# Side-chain substitutions in a minibinder against a Dabb family protein

The target is a Dabb family protein from Pseudomonadota.

Target sequence: MLQHIVQLGFKKDLTETDHAFIAQQCDLLKQAIPGLLDMRFVANESNRTPEFSHAFVATFSELQAHDLYQAAPEHDALRQFVAEHKTRLVVLDFTV

Starting binder sequence: HNSLISRAEYKRRRRAIFNKHLARLMASRKRFAARMRSRGEPAEEYLLNPKDPADKAEARREYREIMRELIRELAELERLYQ

A model of the two together, with the target as the first chain:
């Protein structure tokens, strides 16, 4: 099982509309991508790294499901939102 | 209720199904990317966005067909394992 964590900082404070959009995209992806078991967008509650305000936390049944997710057109809208608004992005991938 | 295959066999077949259809998707993406580049249009295989509406529609149809077959094969496998 693969854990895929994407920590993010943003150019702006995310609005209620932005959060609703992101939640909708996470739900869309969970429904569309076989092997994507869970996907969440969470606030960073630590005061130690304020430059990273949020994270995506995704669980894949296997590595190939993550590759499929990366190629899926259902990912495009969320990818474009992140590309437009991010200041920082770091990825942590590990198996459990 | 009995599983018709072992857990190890289930995981092996599941991985093979994913590998097969991922390879089909990437082959489709490479073909459309080459077509776009032959027209001087920049193309990325993971973020494929053809400007030509017919190419866009054709690529989406192939993606949907591959995904439908992947989902069907996974469902068939689940029935063997439960």
């Amino acid at each position: 099982m693969l854990q895929h964590i994407v920590q993010l900082g943003f150019k702006k404070d995310l609005t209620e509309t932005d959060h609703a959009f992101i939640a909708q995209q996470c739900d869309l992806l969970k429904q569309a991508i076989p092997g994507l078991l869970d996907m969440r967008f969470v606030a960073n509650e630590s005061n130690r790294t304020p430059e990273f305000s949020h994270a995506f936390v995704a669980t894949f049944s296997e590595l190939q499901a993550h590759d499929l997710y990366q190629a899926a057109p259902e990912h495009d809208a969320l990818r474009q939102f992140v590309a437009e608004h991010k200041t920082r992005l770091v990825v942590l991938d590990f198996t459990v | 209720h009995n599983s018709l295959i072992s857990r190890a066999e289930y995981k092996r077949r599941r991985r093979a199904i994913f590998n097969k259809h991922l390879a089909r998707l990437m082959a489709s993406r490479k073909r459309f990317a080459a077509r776009m580049r032959s027209r001087g249009e920049p193309a990325e295989e993971y973020l494929l966005n053809p400007k030509d509406p017919a190419d866009k529609a054709e690529a989406r149809r192939e993606y949907r067909e591959i995904m439908r077959e992947l989902i069907r094969e996974l469902a068939e496998l689940e029935r063997l394992y439960q």

All structures and binding outcomes described here are predicted; none is measured.

## 1. p.Tyr63Phe + p.Met67Tyr

The variant p.Tyr63Phe + p.Met67Tyr scores far below the starting design, which remains the parent, the best design so far. In the binder's second helix, Tyr63 lies against target Ala72, Pro73 and Glu74 and hydrogen-bonds to the glutamate, while Met67 covers target Pro34 and Leu68. The variant cannot be placed reliably, so a lost hydroxyl at 63 and crowding at 67 are only possible explanations.

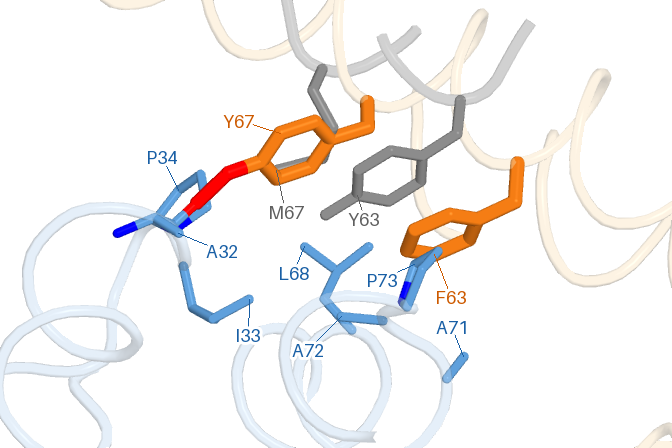
Binder p.Tyr63Phe + p.Met67Tyr near target Pro34, Leu68 and Pro73, with old side chains gray, new ones orange and target residues blue. Only one of the repeated predictions is pictured each time, with dashes for its possible hydrogen bonds; the text counts only contacts that most of the models share.

## 2. p.Tyr46Met + p.Met67Leu

With p.Tyr46Met + p.Met67Leu, the modelled interaction gets weaker. Tyr46, in the binder's loop, rests on target Gln70 and Ala71, whereas methionine finds no lasting partner. The shorter Leu67 keeps target Pro34 but loses Leu68, and binder Arg29 gives up its hydrogen bond to the target's Ala71 backbone. Either substitution could be responsible.

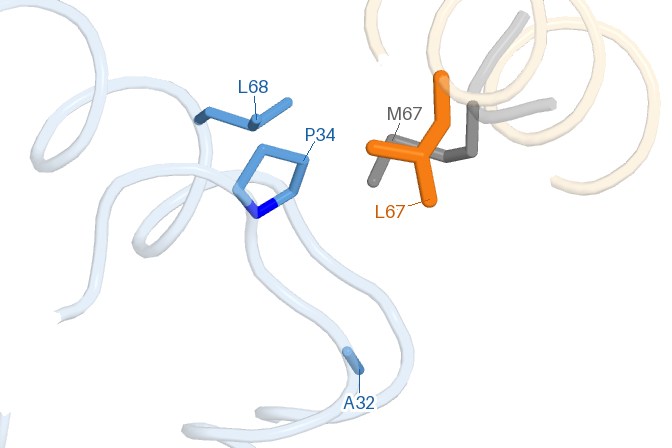
Binder p.Met67Leu beside target Ala32, Pro34 and Leu68.

## 3. p.Leu47Arg + p.Leu70Lys

Introducing p.Leu47Arg + p.Leu70Lys makes the modelled interaction much weaker. In the parent, loop residue Leu47 touches target Asp76, and Leu70 in the second helix meets target Pro34. No dependable pose emerges for the variant. Burying a lysine charge against the nonpolar proline ring could be costly, but that effect cannot be separated from the arginine's.

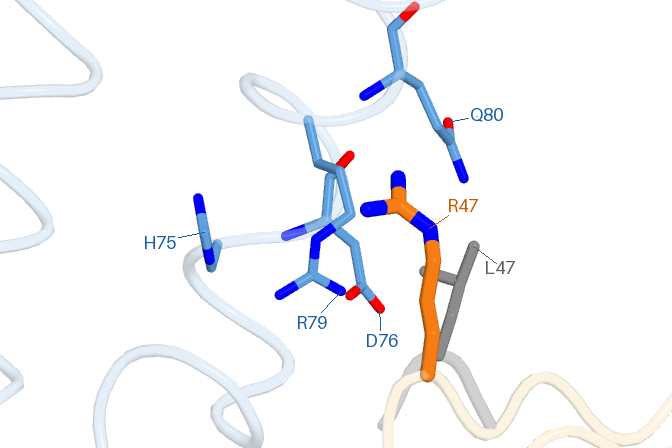
Binder p.Leu47Arg, overlaid on the parent's pose, near target His75, Asp76, Arg79 and Gln80.

## 4. p.Asn19Leu + p.Ile71Arg

The pair p.Asn19Leu + p.Ile71Arg scores above the parent and is carried forward. In the binder's first helix, Leu19 stays against target Gln64 without the hydrogen bond that asparagine makes. In the second, Arg71 trades isoleucine's contact with target Pro34 for a hydrogen bond to the Ala32 backbone. Arginine's long reach to a backbone acceptor may supply the gain, although neither substitution is tested alone.

Nearby packing also adjusts. Binder Arg29 and Tyr46 settle against target Ala71 and Asp67, respectively, while binder Phe18 leaves target Gln64 and binder Met67 leaves target Leu68.

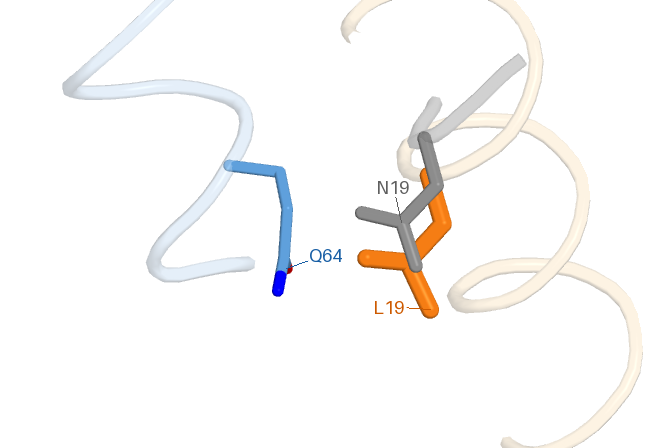
Binder p.Asn19Leu next to target Gln64.

## 5. p.Leu22Val + p.Tyr46Leu

The modelled interaction weakens with p.Leu22Val + p.Tyr46Leu. Leu22, in the binder's first helix, spans target Gln64, Asp67 and Leu68, and the smaller valine misses Asp67. Leu46 keeps none of tyrosine's contacts with target Asp67, Gln70 and Ala71. Fresh packing by binder Phe18, Leu25 and Met67 apparently does not compensate.

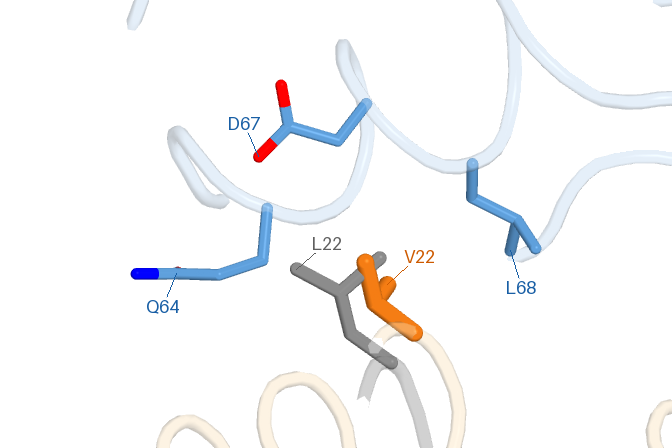
Binder p.Leu22Val with target Gln64, Asp67 and Leu68.

## 6. p.Arg14Met + p.Arg15Ala

Combining p.Arg14Met + p.Arg15Ala puts the design far below the parent. Binder Arg14, in the first helix, forms a salt bridge with target Glu62, which the uncharged methionine only grazes. Binder position 15 is marginal to the interface as either arginine or alanine. The lost charge pair is therefore the likelier cause, though binder Tyr46 also slips off target Asp67.

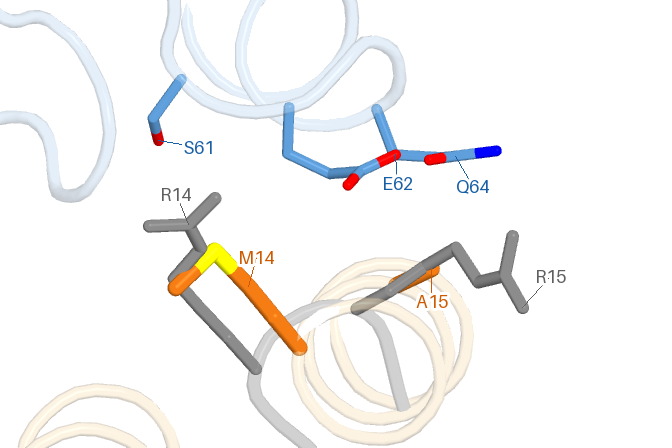
Binder p.Arg14Met + p.Arg15Ala near target Ser61, Glu62 and Gln64.

## 7. p.Leu22Tyr + p.Arg29Trp

With p.Leu22Tyr + p.Arg29Trp, the modelled interaction gets much weaker. Binder Tyr22 retains target Gln64 and Asp67 but loses Leu68. Further along the first helix, Arg29 both touches target Ala71 and hydrogen-bonds to its backbone, while tryptophan makes no persistent contact. Binder Tyr46 also loses target Asp67 and Ala71, suggesting that the bulky rings disturb the fit along this target helix.

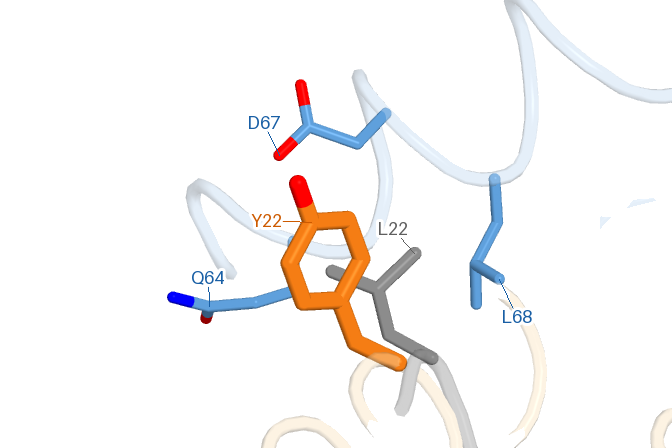
Binder p.Leu22Tyr beside target Gln64, Asp67 and Leu68.

## 8. p.Asn49Val + p.Tyr63Gln

The substitutions p.Asn49Val + p.Tyr63Gln strengthen the modelled interaction, and the variant becomes the parent. In the binder's loop, Asn49 has no regular partner, but valine rests against target Asp76. Binder Gln63 keeps only target Pro73, so tyrosine's hydrogen bond to Glu74 is dispensable here.

The binder also shifts on the target. Its Phe18 regains target Gln64, its Leu25 meets Ala71, and its Tyr46 leaves Asp67, Gln70 and Ala71. Binder Arg29 approaches the like charge of target Arg79. The benefit may come from this repositioning as much as from either side chain.

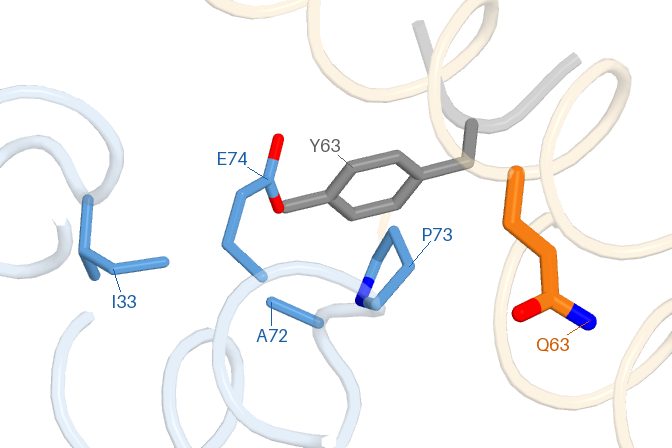
Binder p.Tyr63Gln among target Ile33, Ala72, Pro73 and Glu74.

## 9. p.Phe18His + p.Gln63Trp

The design carrying p.Phe18His + p.Gln63Trp scores below the parent. Phe18, in the binder's first helix, nestles among target Pro34, Glu62, Gln64, Ala65 and Leu68. Histidine hydrogen-bonds to the Pro34 backbone, but its packing shrinks to Gln64 and Leu68. Binder Trp63, despite its size, still meets only target Pro73. Binder Arg29 gains a salt bridge to target Asp76, yet the new polar bonds seem not to replace the phenyl ring's broad coverage.

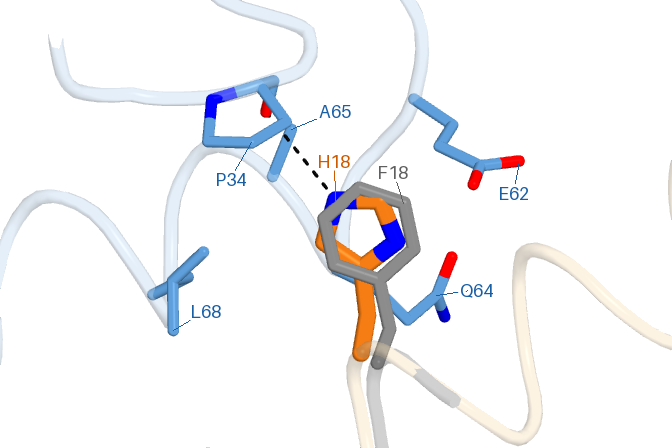
Binder p.Phe18His with target Pro34, Glu62, Gln64, Ala65 and Leu68.

## 10. p.Leu25Phe + p.Met67Asn

After p.Leu25Phe + p.Met67Asn, the modelled interaction is far weaker. The parent's Leu25, in the first helix, touches target Ala71, and its Met67 now lies across target Leu68, Ala72 and Pro73. A short, polar asparagine should suit that nonpolar patch poorly, and phenylalanine may crowd the alanine. The variant's placement is too uncertain to confirm either idea.

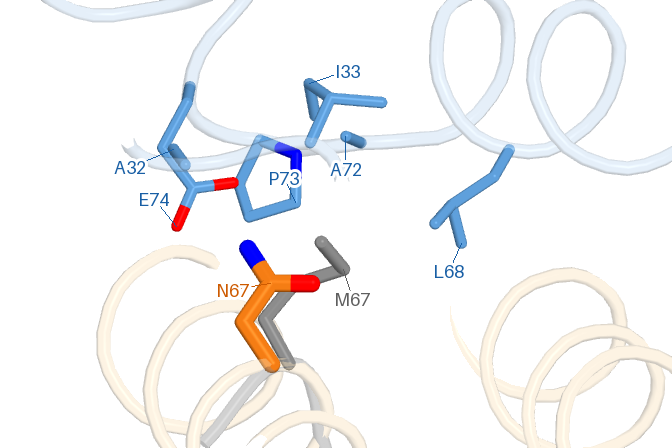
Binder p.Met67Asn, overlaid on the parent's pose, near target Leu68, Ala72 and Pro73.

## 11. p.Met67His + p.Leu70Val

The variant p.Met67His + p.Leu70Val scores far below the parent. Binder Met67 and Leu70, about a helical turn apart, share target Leu68, and Leu70 also reaches target Pro34. A rigid, more polar histidine beside a shorter valine plausibly breaks up this hydrophobic surface, although the prediction settles on no reliable arrangement.

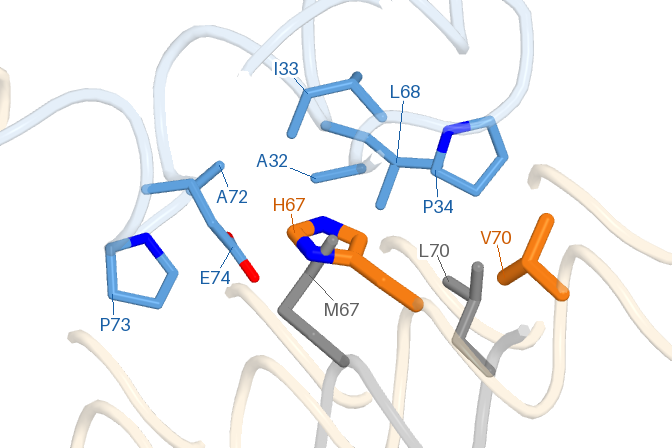
Binder p.Met67His + p.Leu70Val near target Pro34, Leu68, Ala72 and Pro73.

## 12. p.Arg29Glu + p.Arg71Leu

Under p.Arg29Glu + p.Arg71Leu, the modelled interaction weakens sharply. In the parent, Arg71 hydrogen-bonds to the target's Ala32 backbone, lies along Pro34 and forms a salt bridge with Glu74. Leucine preserves only the proline contact. Binder Glu29 might be expected to pair with target Arg79, but it merely brushes target Ala71. The loss of Arg71's polar bonds probably contributes, alongside poorer packing at position 29.

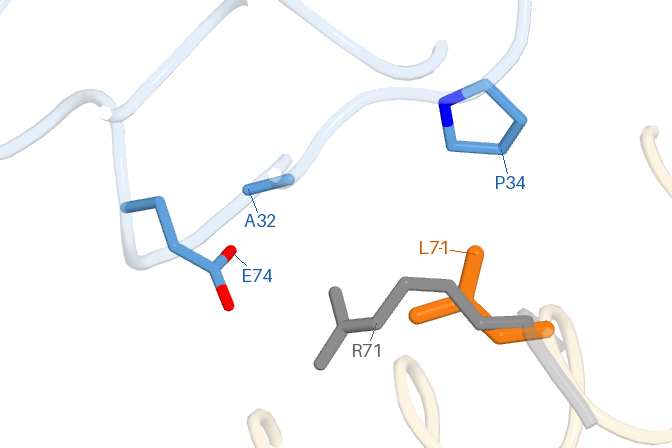
Binder p.Arg71Leu beside target Ala32, Pro34 and Glu74.

## 13. p.Leu22Val + p.Tyr46Leu

On the present parent, p.Leu22Val + p.Tyr46Leu makes the modelled interaction stronger and is retained. Binder Val22 keeps leucine's contacts with target Asp67 and Leu68, while Leu46 gives up the packing and backbone hydrogen bond that Tyr46 makes with target Arg79. The gains lie elsewhere: binder Arg15 meets target Gln64, binder Met26 meets target Ala71, and binder Arg29 exchanges packing against Ala71 for a hydrogen bond to the target's Ala72 backbone.

The same pair scores below its parent in step 5. After the shift in step 8, the smaller side chains may let the first helix seat more closely, which illustrates how a substitution's value depends on its background.

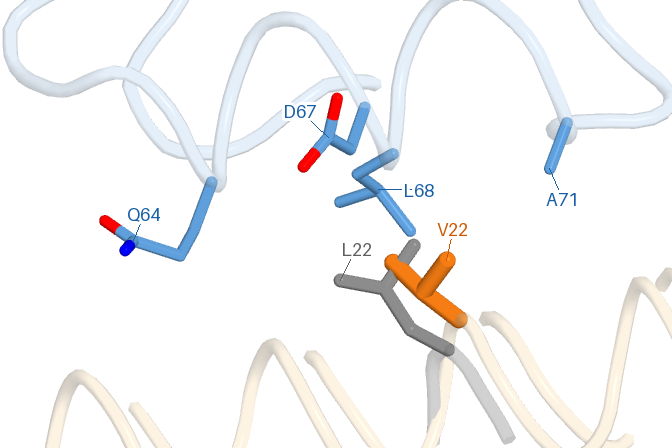
Binder p.Leu22Val with target Gln64, Asp67, Leu68 and Ala71.

## 14. p.Leu47Tyr + p.Met67His

The combination p.Leu47Tyr + p.Met67His falls far below the parent. It replaces binder Leu47, now against target Arg79, and the methionine covering target Leu68, Ala72 and Pro73. As in step 11, no trustworthy pose results. Histidine at 67 is common to both variants and so is the main suspect, though it never appears alone.

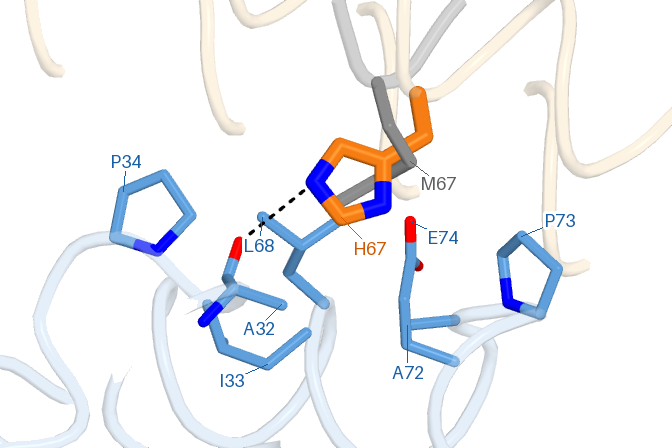
Binder p.Met67His among target Pro34, Leu68, Ala72 and Pro73.

## 15. p.Phe18Asn + p.Val22Tyr

With p.Phe18Asn + p.Val22Tyr, the design scores below the parent. Binder Asn18 hydrogen-bonds to target Glu62 and keeps Gln64 and Leu68, but loses Pro34 and Ala65. Binder Tyr22 extends to target Ala71. The binder's loop gains contacts with target Arg79 and Gln80 while releasing Asp76, and binder Met67 loses target Leu68. As in step 9, a hydrogen bond appears a poor exchange for phenylalanine's packing.

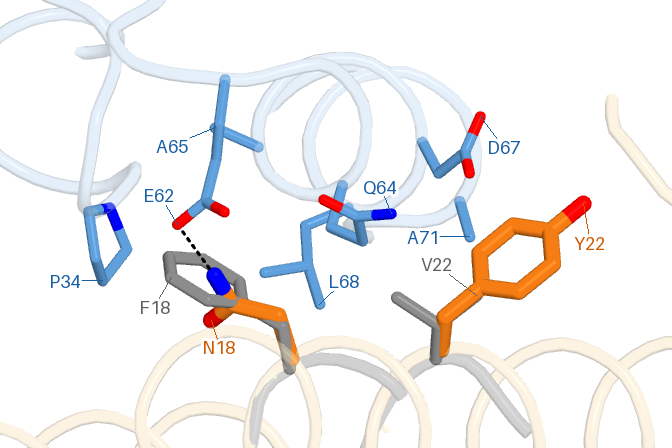
Binder p.Phe18Asn + p.Val22Tyr near target Pro34, Glu62, Gln64, Asp67, Leu68 and Ala71.

## 16. p.Arg29Met + p.Leu47His

The substitutions p.Arg29Met + p.Leu47His greatly weaken the modelled interaction. The parent's Arg29 hydrogen-bonds to the backbone of target Ala71 and Ala72 and pairs with Asp76, whereas methionine offers only packing against Ala71. Binder His47 leaves target Arg79 and scarcely reaches Ala83, and binder Met26 loses target Ala71. Arginine's polar bonds at 29 seem to outweigh any repulsion from target Arg79, though the loop substitution may share the blame.

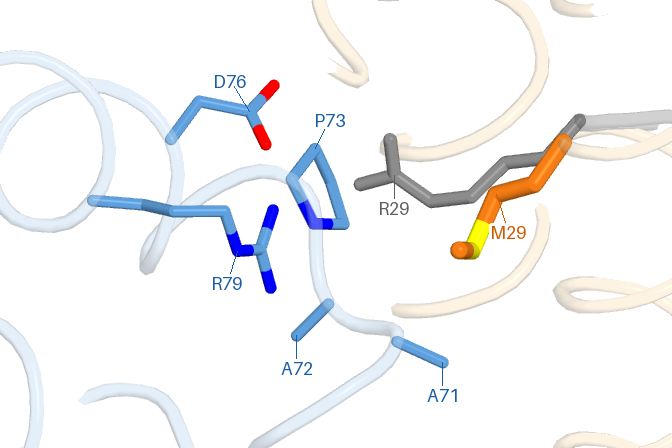
Binder p.Arg29Met beside target Ala71, Ala72, Asp76 and Arg79.

## 17. p.Leu25Arg + p.Arg29Ala

The pair p.Leu25Arg + p.Arg29Ala scores far below the parent. Alanine cannot reproduce binder Arg29's bonds to target Ala71, Ala72 and Asp76, and Arg25 puts a charge where leucine meets target Ala71. An arginine one turn earlier is apparently no replacement, but without a well-defined pose its contacts are unknown.

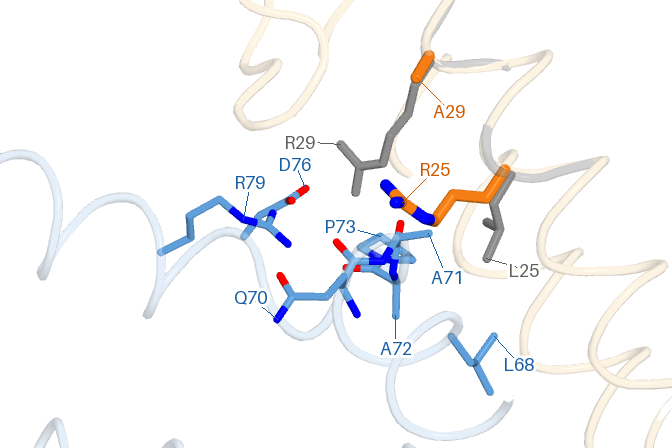
Binder p.Leu25Arg + p.Arg29Ala, overlaid on the parent's pose, near target Ala71, Ala72, Asp76 and Arg79.

## 18. p.Arg14Pro + p.Val49Glu

Introducing p.Arg14Pro + p.Val49Glu gives a weaker modelled interaction. Binder Pro14 loses the salt bridge to target Glu62 and, lacking a backbone amide hydrogen, may also strain the helix. Binder Glu49 contacts target Gln80 instead of Asp76, perhaps because the carboxylates repel each other.

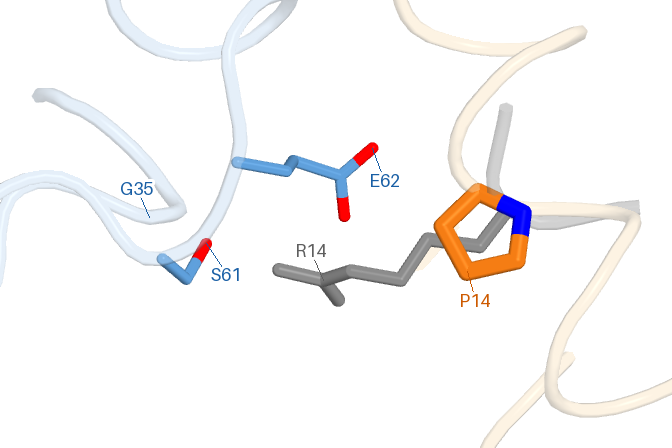
Binder p.Arg14Pro with target Gly35, Ser61 and Glu62.

## 19. p.Phe18Thr + p.Gln63Ile

With p.Phe18Thr + p.Gln63Ile, the modelled interaction gets much weaker. Binder Thr18 reaches target Gln64 and Leu68 but not Pro34, Glu62 or Ala65, while Ile63 keeps target Pro73. Binder Leu70 and Arg71 also come away from target Pro34, and binder Arg14 loses its packing against target Glu62. This pattern suggests that the phenyl ring helps position both binder helices, although isoleucine may contribute to the loss.

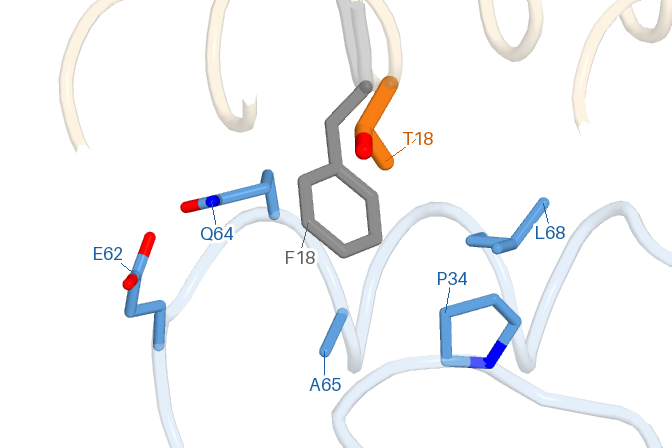
Binder p.Phe18Thr among target Pro34, Glu62, Gln64, Ala65 and Leu68.

## The preferred design and what the target favors

The best design is the variant from step 13, which scores far above the start and has a confidently predicted interface. It carries p.Asn19Leu + p.Leu22Val + p.Tyr46Leu + p.Asn49Val + p.Tyr63Gln + p.Ile71Arg.

Final binder sequence: HNSLISRAEYKRRRRAIFLKHVARLMASRKRFAARMRSRGEPAEELLLVPKDPADKAEARREQREIMRELRRELAELERLYQ

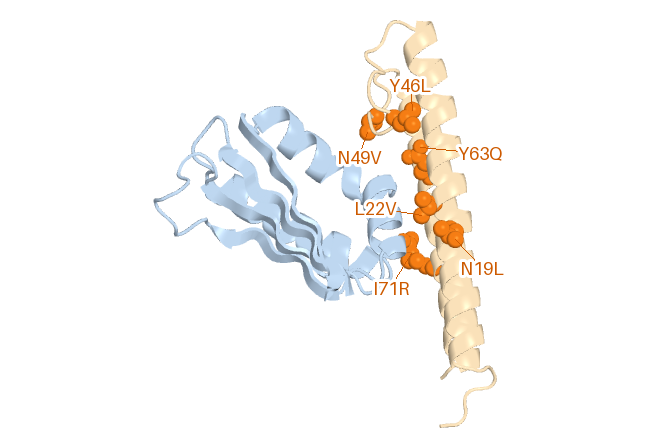
The whole final complex, with the target pale blue, the binder pale orange and side chains that differ from the start as orange spheres.

The predictions favor a hydrophobic center over target Pro34, Leu68, Ala72 and Pro73. The binder supplies it through a broad nonpolar ring at Phe18, a flexible Met67, and leucines at 70 and 74, with Leu25 and Met26 covering target Ala71 alongside.

Around this center they favor arginines: binder Arg14 for target Glu62, Arg29 for target Asp76 and the Ala71 and Ala72 backbone, and Arg71 for target Glu74 and the Ala32 backbone. Modestly sized, uncharged side chains complete the surface, with binder Leu19 on target Gln64, Val22 on Asp67 and Leu68, Leu47 on Arg79, Val49 on Asp76 and Gln63 on Pro73. Binder Val22 and Leu46 are preferred together only in the shifted pose.

Because every substitution comes paired with another, these individual preferences remain inferences. Within that limit, the predictions argue against smaller or polar residues at binder position 18, replacing Met67, adding charge at the nonpolar contacts of positions 25 and 70, and removing the arginines at 14, 29 or 71.